# Side chain by side chain: a minibinder for an Asgard thymidylate kinase

The target was a probable thymidylate kinase from the Asgard group of archaea. The binding site was a mostly helical surface with adjoining loops, where aromatic and aliphatic side chains lay among charged ones.

Target sequence: MRPGKFIVLEGIDGAGTSTHAKLLGEWLEKEGHSVVITEEPTAELIGTLIRDNLQTKKTSPIVDALLFAADRLDHWENLIKPSLATNKIVISDRFIESSLAYQTATGLEMAWVQEINKFVEEPDLTIILDVDPEIGLSRKPKLGDKFENAIFLGWVRDIYLKRATEKNYPIVRTNSSIEEVQTQLQKIVRRIL

The starting minibinder, 94 residues long: MDVDLDGDFTPEDLREVYRALMAFVQELAARGLTPVLSDRELAHLKRLGRALMGAILNGHTPAELRRHRRVAKRVMRATRRAQRKVDRYARRNQ

In silico complex, binder last:
Amino acid sequence: MRPGKFIVLEGIDGAGTSTHAKLLGEWLEKEGHSVVITEEPTAELIGTLIRDNLQTKKTSPIVDALLFAADRLDHWENLIKPSLATNKIVISDRFIESSLAYQTATGLEMAWVQEINKFVEEPDLTIILDVDPEIGLSRKPKLGDKFENAIFLGWVRDIYLKRATEKNYPIVRTNSSIEEVQTQLQKIVRRIL
Amino acid sequence: MDVDLDGDFTPEDLREVYRALMAFVQELAARGLTPVLSDRELAHLKRLGRALMGAILNGHTPAELRRHRRVAKRVMRATRRAQRKVDRYARRNQ
């Protein structure tokens, strides 16, 4: 049994996972908790390689999936697990569900993506931040075709929502104001503290 | 794309068809040719892709695979039709 709590925010691009992970961590610190705010891909060696590969698109989906799994295991072993053992709350902007959703949406077999990620433990709480793909894209303009991105993110969203149903993950719509979303997130998080 | 949809149909064939659709959509975007397709054609491809993803993620009994095969065939036909339209446009505008 670990004394700390491991909380993960998940969602498609533009769902607000980074913003809300930061705000949630700040709120918990003000409430007197010791908090670690982190993200995937990490800022470490493997995570930096992943970020470069995503921008240049030089690597196949299978290579990407393996690199994400490696970065995740490194992240778990070197930061998340030790932090939980010392009674900290860890908030991660993305974790295993990102691989399941994004890598399956590239056509990879979900069972295989699950298998290569089996060496980490499940979060205490995973929250799906849900947004329409077109709205998410407008919050994070990118070079590239709007239709392609909307289609891909729509498939990713569908997988996230199917996973949320299967795993009974809370879903929070992020179409509303940042403050309204945070109020919902804080209510959910209080239930596990 | 030349997935044999008339032979032994497997769950991997579903993923092959999906990857072909995905590759087409990505190439279309990279070449700036998405506007060659009408809004109706784009919406149709989106609906078919979501149906195919559902088939990949759900049950694969023999009866279910027969139904999914029909979805895969529809995706292939729609993708090939769209590809031909894009290819004609590209030839005219070289």

Each variant was compared with its parent, the best design up to that point. All structures and binding changes here were computed predictions, not laboratory observations.

## 1. L42V and G49E

In the binder's second helix, Leu42 rested on target Phe147, and Gly49 grazed target Trp155. Substituting both gave a large predicted loss. No reliable bound structure emerged. Glutamate may have crowded the tryptophan, though the shorter valine could also have contributed.

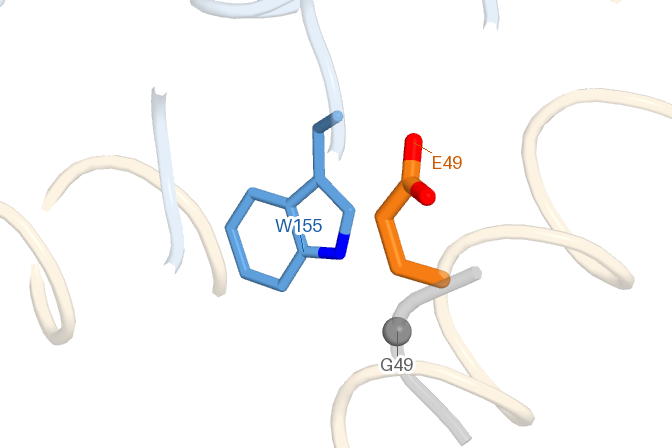
G49E beside target Trp155, with the old residue in gray, the new in orange and the target's in blue. Each close-up shows one of several predicted models, with close polar atoms joined by dashes; some don't hold up in repeat predictions, and the text doesn't count them.

## 2. P11A and K46I

Binder Pro11, in the first helix, had no consistent target contact, while Lys46, in the second, formed a salt bridge with target Glu134 and touched Ile151. This variant was far less likely to bind, by the model. Its placement was uncertain, leaving no contacts to show which substitution mattered.

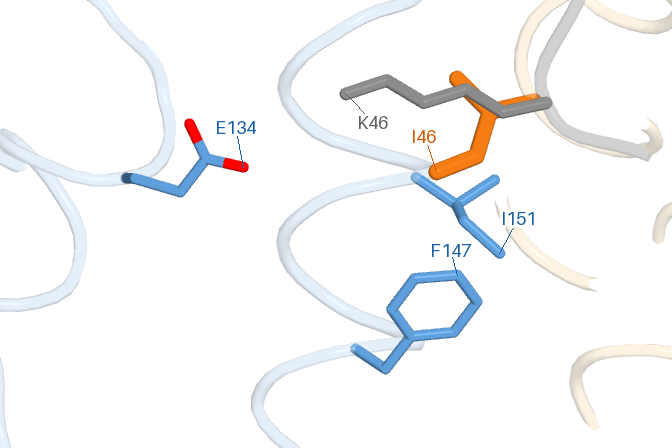
K46I with target Glu134, Phe147 and Ile151.

## 3. G49L

Leucine replaced binder Gly49, which had only brushed target Trp155. The substitution was predicted to diminish binding sharply. The complex could not be modelled with confidence, but glycine's missing side chain probably allowed a close approach that leucine blocked.

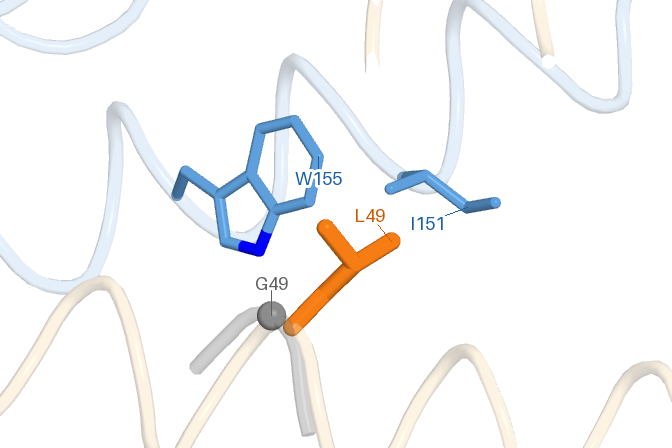
G49L with target Ile151 and Trp155.

## 4. R15H and L21V

On the binder's first helix, Arg15 lay against target Glu109, and Leu21 against target Trp155. The variant was predicted to bind much worse and had no dependable bound arrangement. Either shorter side chain might have failed to reach its partner.

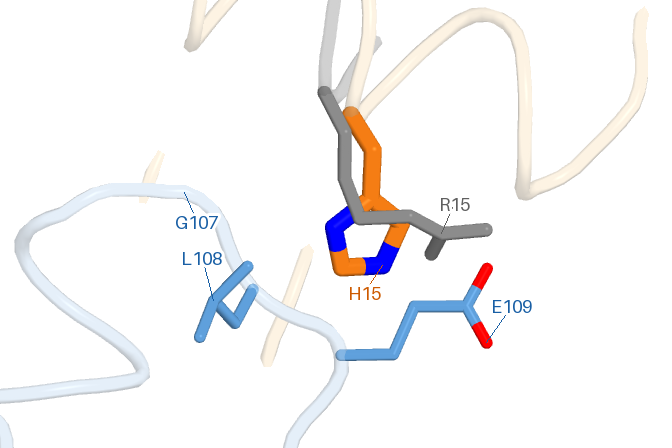
R15H beside target Gly107, Leu108 and Glu109.

## 5. Y18D

Tyr18, in the binder's first helix, hydrogen-bonded to the backbone of target Ala105 and leaned on that residue, Gly107 and Trp155. Aspartate brought a large predicted loss, with no trustworthy complex. A short, negative side chain probably suited neither the backbone carbonyls nor the aromatic ring nearby.

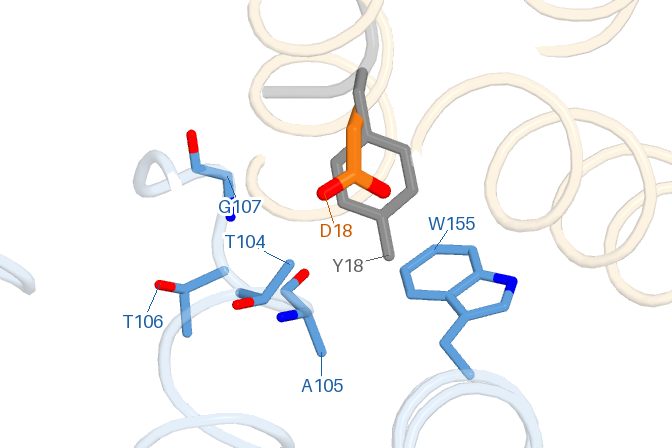
Y18D with target Thr104 through Gly107 and Trp155.

## 6. R50W and L57I

In the binder's second helix, Arg50 touched target Trp155 and formed a salt bridge with Asp158, while binder Leu57 met target Ile159 and Lys162. By the model, the substitutions made binding far less likely. The binder's position was left unresolved. Tryptophan's bulk or isoleucine's branching near the backbone may have spoiled the fit.

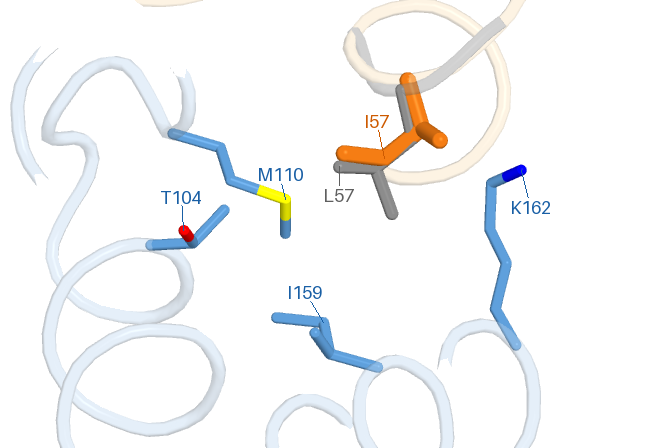
L57I, with the variant overlaid on the parent's pose, near target Thr104, Met110, Ile159 and Lys162.

## 7. A29R and L42F

Ala29, in the binder's first helix, sat against target Asp145 and Glu148, and binder Leu42 against target Phe147. Enlarging both was predicted to diminish binding greatly. Crowding at either position was plausible, but there was no convincing bound structure to check.

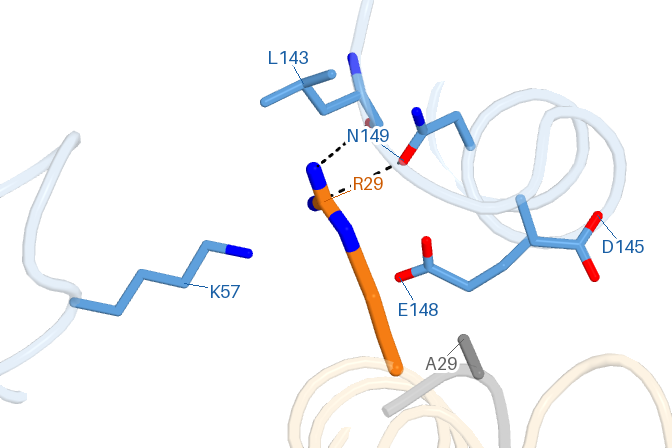
A29R among target Lys57, Leu143, Asp145, Glu148 and Asn149.

## 8. M22L

The parent was still the starting design, whose first-helix Met22 contacted target Phe152 and Trp155. Leucine produced a large predicted gain, and this variant became the parent.

Binder Leu22 nestled against target Thr106 and Trp155. Elsewhere, binder Lys46 traded its salt bridge for a backbone hydrogen bond to target Trp155, binder Arg50 shifted its packing from that ring to target Asp158, and binder Leu57 reached target Met110. Leucine, hydrophobic like methionine but less flexible, may have seated the helices more snugly.

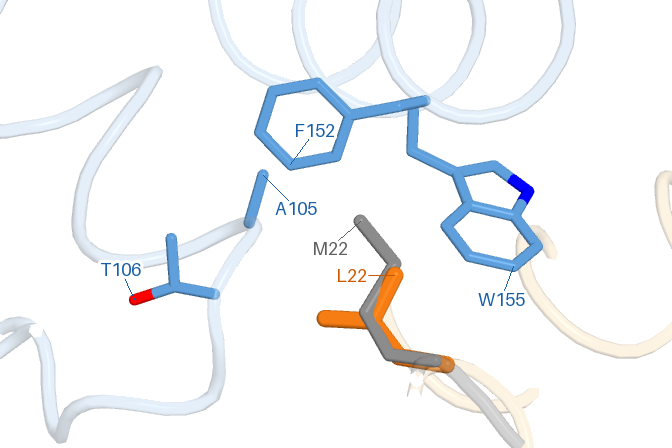
M22L with target Ala105, Thr106, Phe152 and Trp155.

## 9. V25S

Val25, in the new parent's first helix, touched target Glu148. With serine there, the design was predicted to bind far worse. Serine contacted target Phe147 instead, and binder Leu57 lost touch with target Met110. A small polar group was probably poor cover for this partly hydrophobic surface.

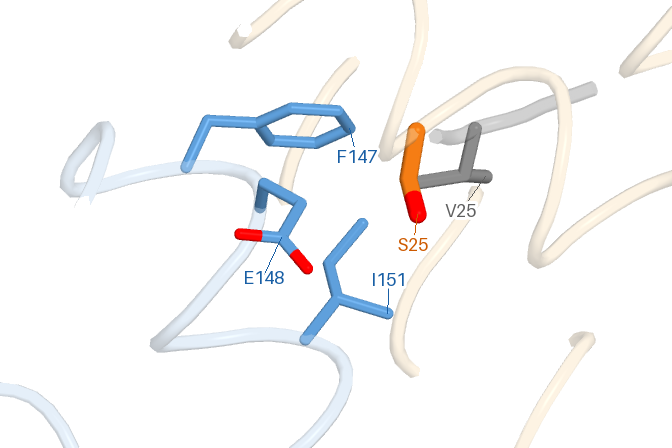
V25S with target Phe147, Glu148 and Ile151.

## 10. A29R

This time arginine was the only substitution, replacing binder Ala29 against target Asp145 and Glu148. The result was a predicted loss. Arginine kept those contacts and added a backbone hydrogen bond with Glu148, but it also approached target Lys57. Repulsion between the positive charges may have outweighed the attraction of the acidic neighbors.

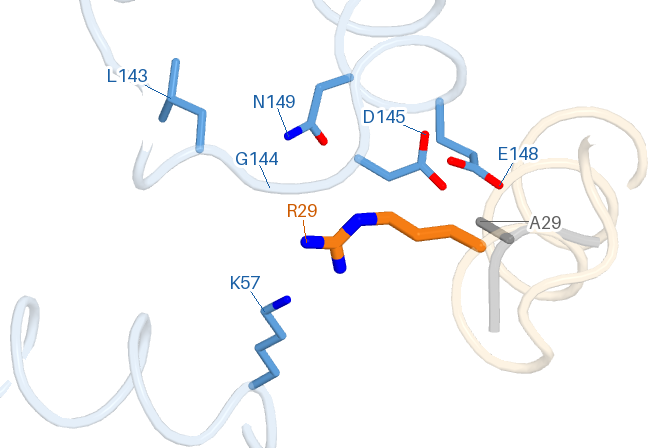
A29R near target Lys57, Asp145 and Glu148.

## 11. Y18Q and T34S

Binder Tyr18 still hydrogen-bonded to target Ala105 and touched Gly107 and Trp155. Thr34, in a binder loop, hydrogen-bonded to target Asp145 and lay against it and Phe147. Together the substitutions were predicted to boost binding, and both were carried forward.

Binder Gln18 hydrogen-bonded to the target backbone at Thr104 and Ala105 while touching Trp155, and binder Ser34 kept the bond to target Asp145. Binder Leu45 and Lys46 met target Phe147, and the backbone bond to Trp155 passed to binder Gly49, although binder Met53 and Leu57 left target Thr104 and Met110, respectively. Glutamine's neutral amide, with more reach than aspartate, plausibly suited the exposed backbone, but neither substitution was tested alone.

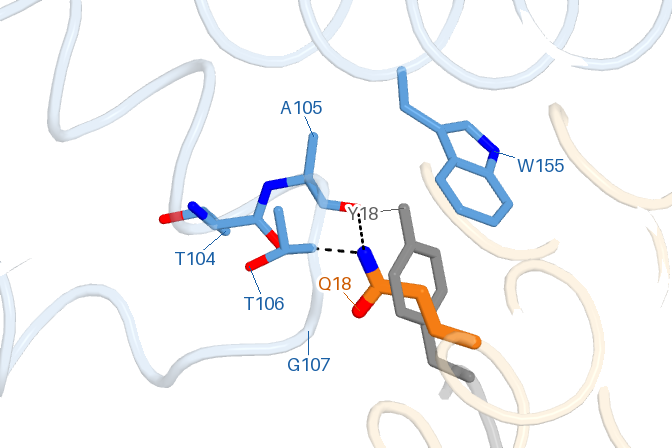
Y18Q with target Thr104 through Gly107 and Trp155.

## 12. M53E and L57V

Along the binder's second helix, Met53 covered target Trp155 and Ile159, and Leu57 met target Asp158, Ile159 and Lys162. The predicted loss was large, and the variant could not be placed reliably. Burying a charge against hydrophobic residues was a likely cost, as was valine's shorter reach.

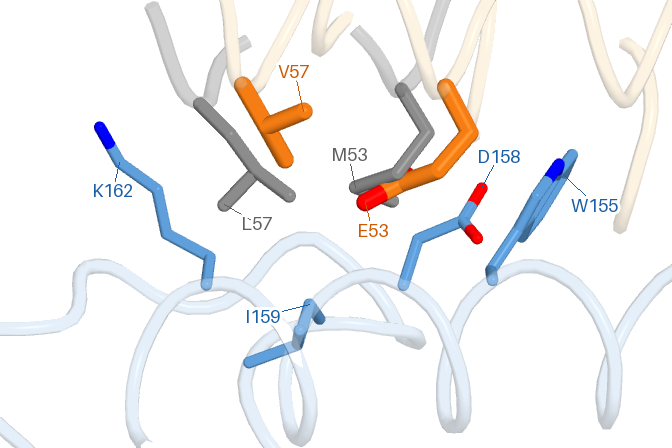
M53E and L57V with target Trp155, Asp158, Ile159 and Lys162.

## 13. K46H and R50N

In this parent, Lys46 again formed a salt bridge with target Glu134, besides touching Phe147 and Ile151, and binder Arg50 paired with target Asp158. Predicted binding was about the same, so the parent stayed.

Histidine contacted target Ile151, and asparagine only skimmed Trp155. The salt bridges may have been worth little, or were offset by new contacts: binder Gln18 reached target Gly107, and binder Leu57 made a backbone hydrogen bond with target Lys162.

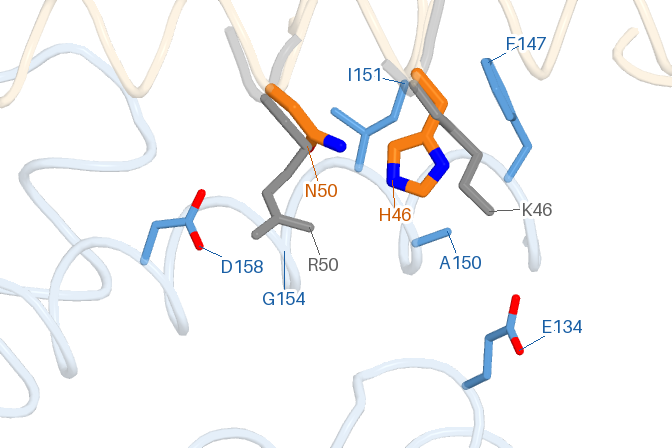
K46H and R50N with target Glu134, Phe147, Ile151 and Asp158.

## 14. G49A and H68D

Binder Gly49 made a backbone hydrogen bond to target Trp155, while His68, in the binder's third helix, had no lasting target contact. The model found essentially no change, and neither substitution was kept. Alanine preserved the bond and fitted against target Ile151 and Trp155. There seemed to be room for a methyl group where leucine had been too much.

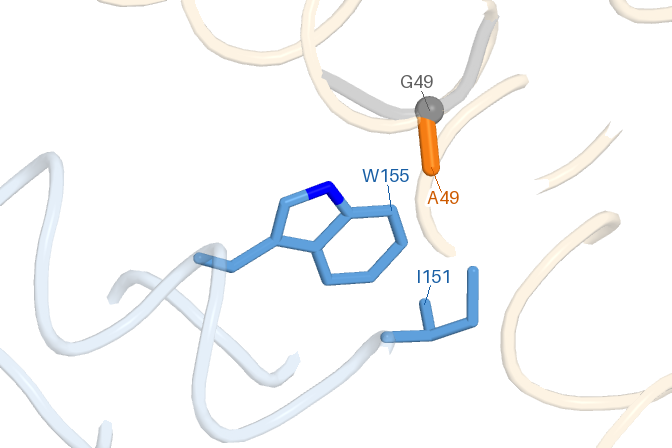
G49A with target Ile151 and Trp155.

## 15. Q18L

Binder Gln18 linked to the backbone of target Thr104 and Ala105 and rested on Trp155. The leucine variant was about as likely to bind, by the model, and the parent was retained. Leucine gave up the hydrogen bonds but kept the tryptophan contact, suggesting that hydrophobic packing could stand in for them.

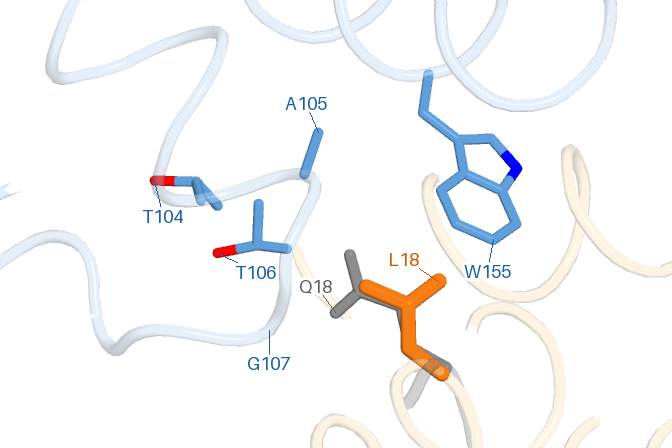
Q18L with target Thr104 through Gly107 and Trp155.

## 16. L42Q and K46I

Binder Leu42 and Lys46 both touched target Phe147, and the lysine also engaged target Ile151 and Glu134. This variant was predicted to bind better and became the parent.

Glutamine stayed on target Phe147, while isoleucine gave up the salt bridge and covered Phe147, Ala150 and Ile151. Binder Ser34 and Leu37 also closed in on Phe147, so fuller packing around that ring may explain the gain. K46I had been part of a large predicted loss alongside P11A, suggesting that its partner substitution or the parent mattered.

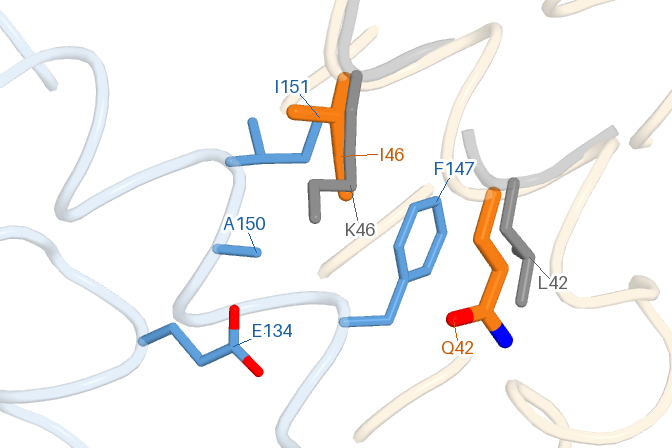
K46I and L42Q with target Glu134, Phe147, Ala150 and Ile151.

## The final design and what the target favored

The best design carried Y18Q, M22L, T34S, L42Q and K46I. It was predicted to bind far better than the start, with a confidently modelled interface.

Final sequence: MDVDLDGDFTPEDLREVQRALLAFVQELAARGLSPVLSDREQAHLIRLGRALMGAILNGHTPAELRRHRRVAKRVMRATRRAQRKVDRYARRNQ

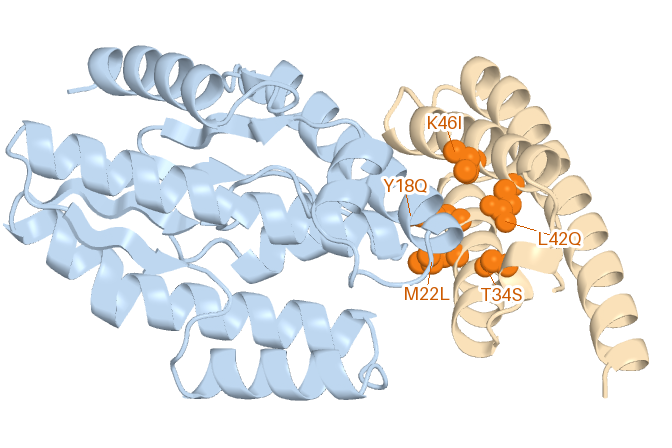
The final complex, with the target in pale blue, the binder in pale orange and side chains that differ from the start as orange spheres.

The predictions favored close, mostly hydrophobic packing around target Trp155 and Phe147. Binder Leu21, Leu22 and Met53 surrounded the tryptophan, with leucine at 22 the clearest single gain, and binder Leu57 extended the patch over target Ile159. Binder Val25, Leu37, Leu45 and Ile46 gathered around the phenylalanine, joined by Gln42.

On the binder, position 49 needed to be tiny, either glycine or alanine. Position 18 accepted glutamine or leucine, and a small hydroxyl side chain at 34 held target Asp145. The salt bridges from binder positions 46 and 50 appeared replaceable.

The model disfavored bulk at binder position 49, aspartate at 18, serine at 25 and arginine at 29. Paired substitutions also cautioned, less conclusively, against a charge at 53 or shortening the leucines at 21 and 57.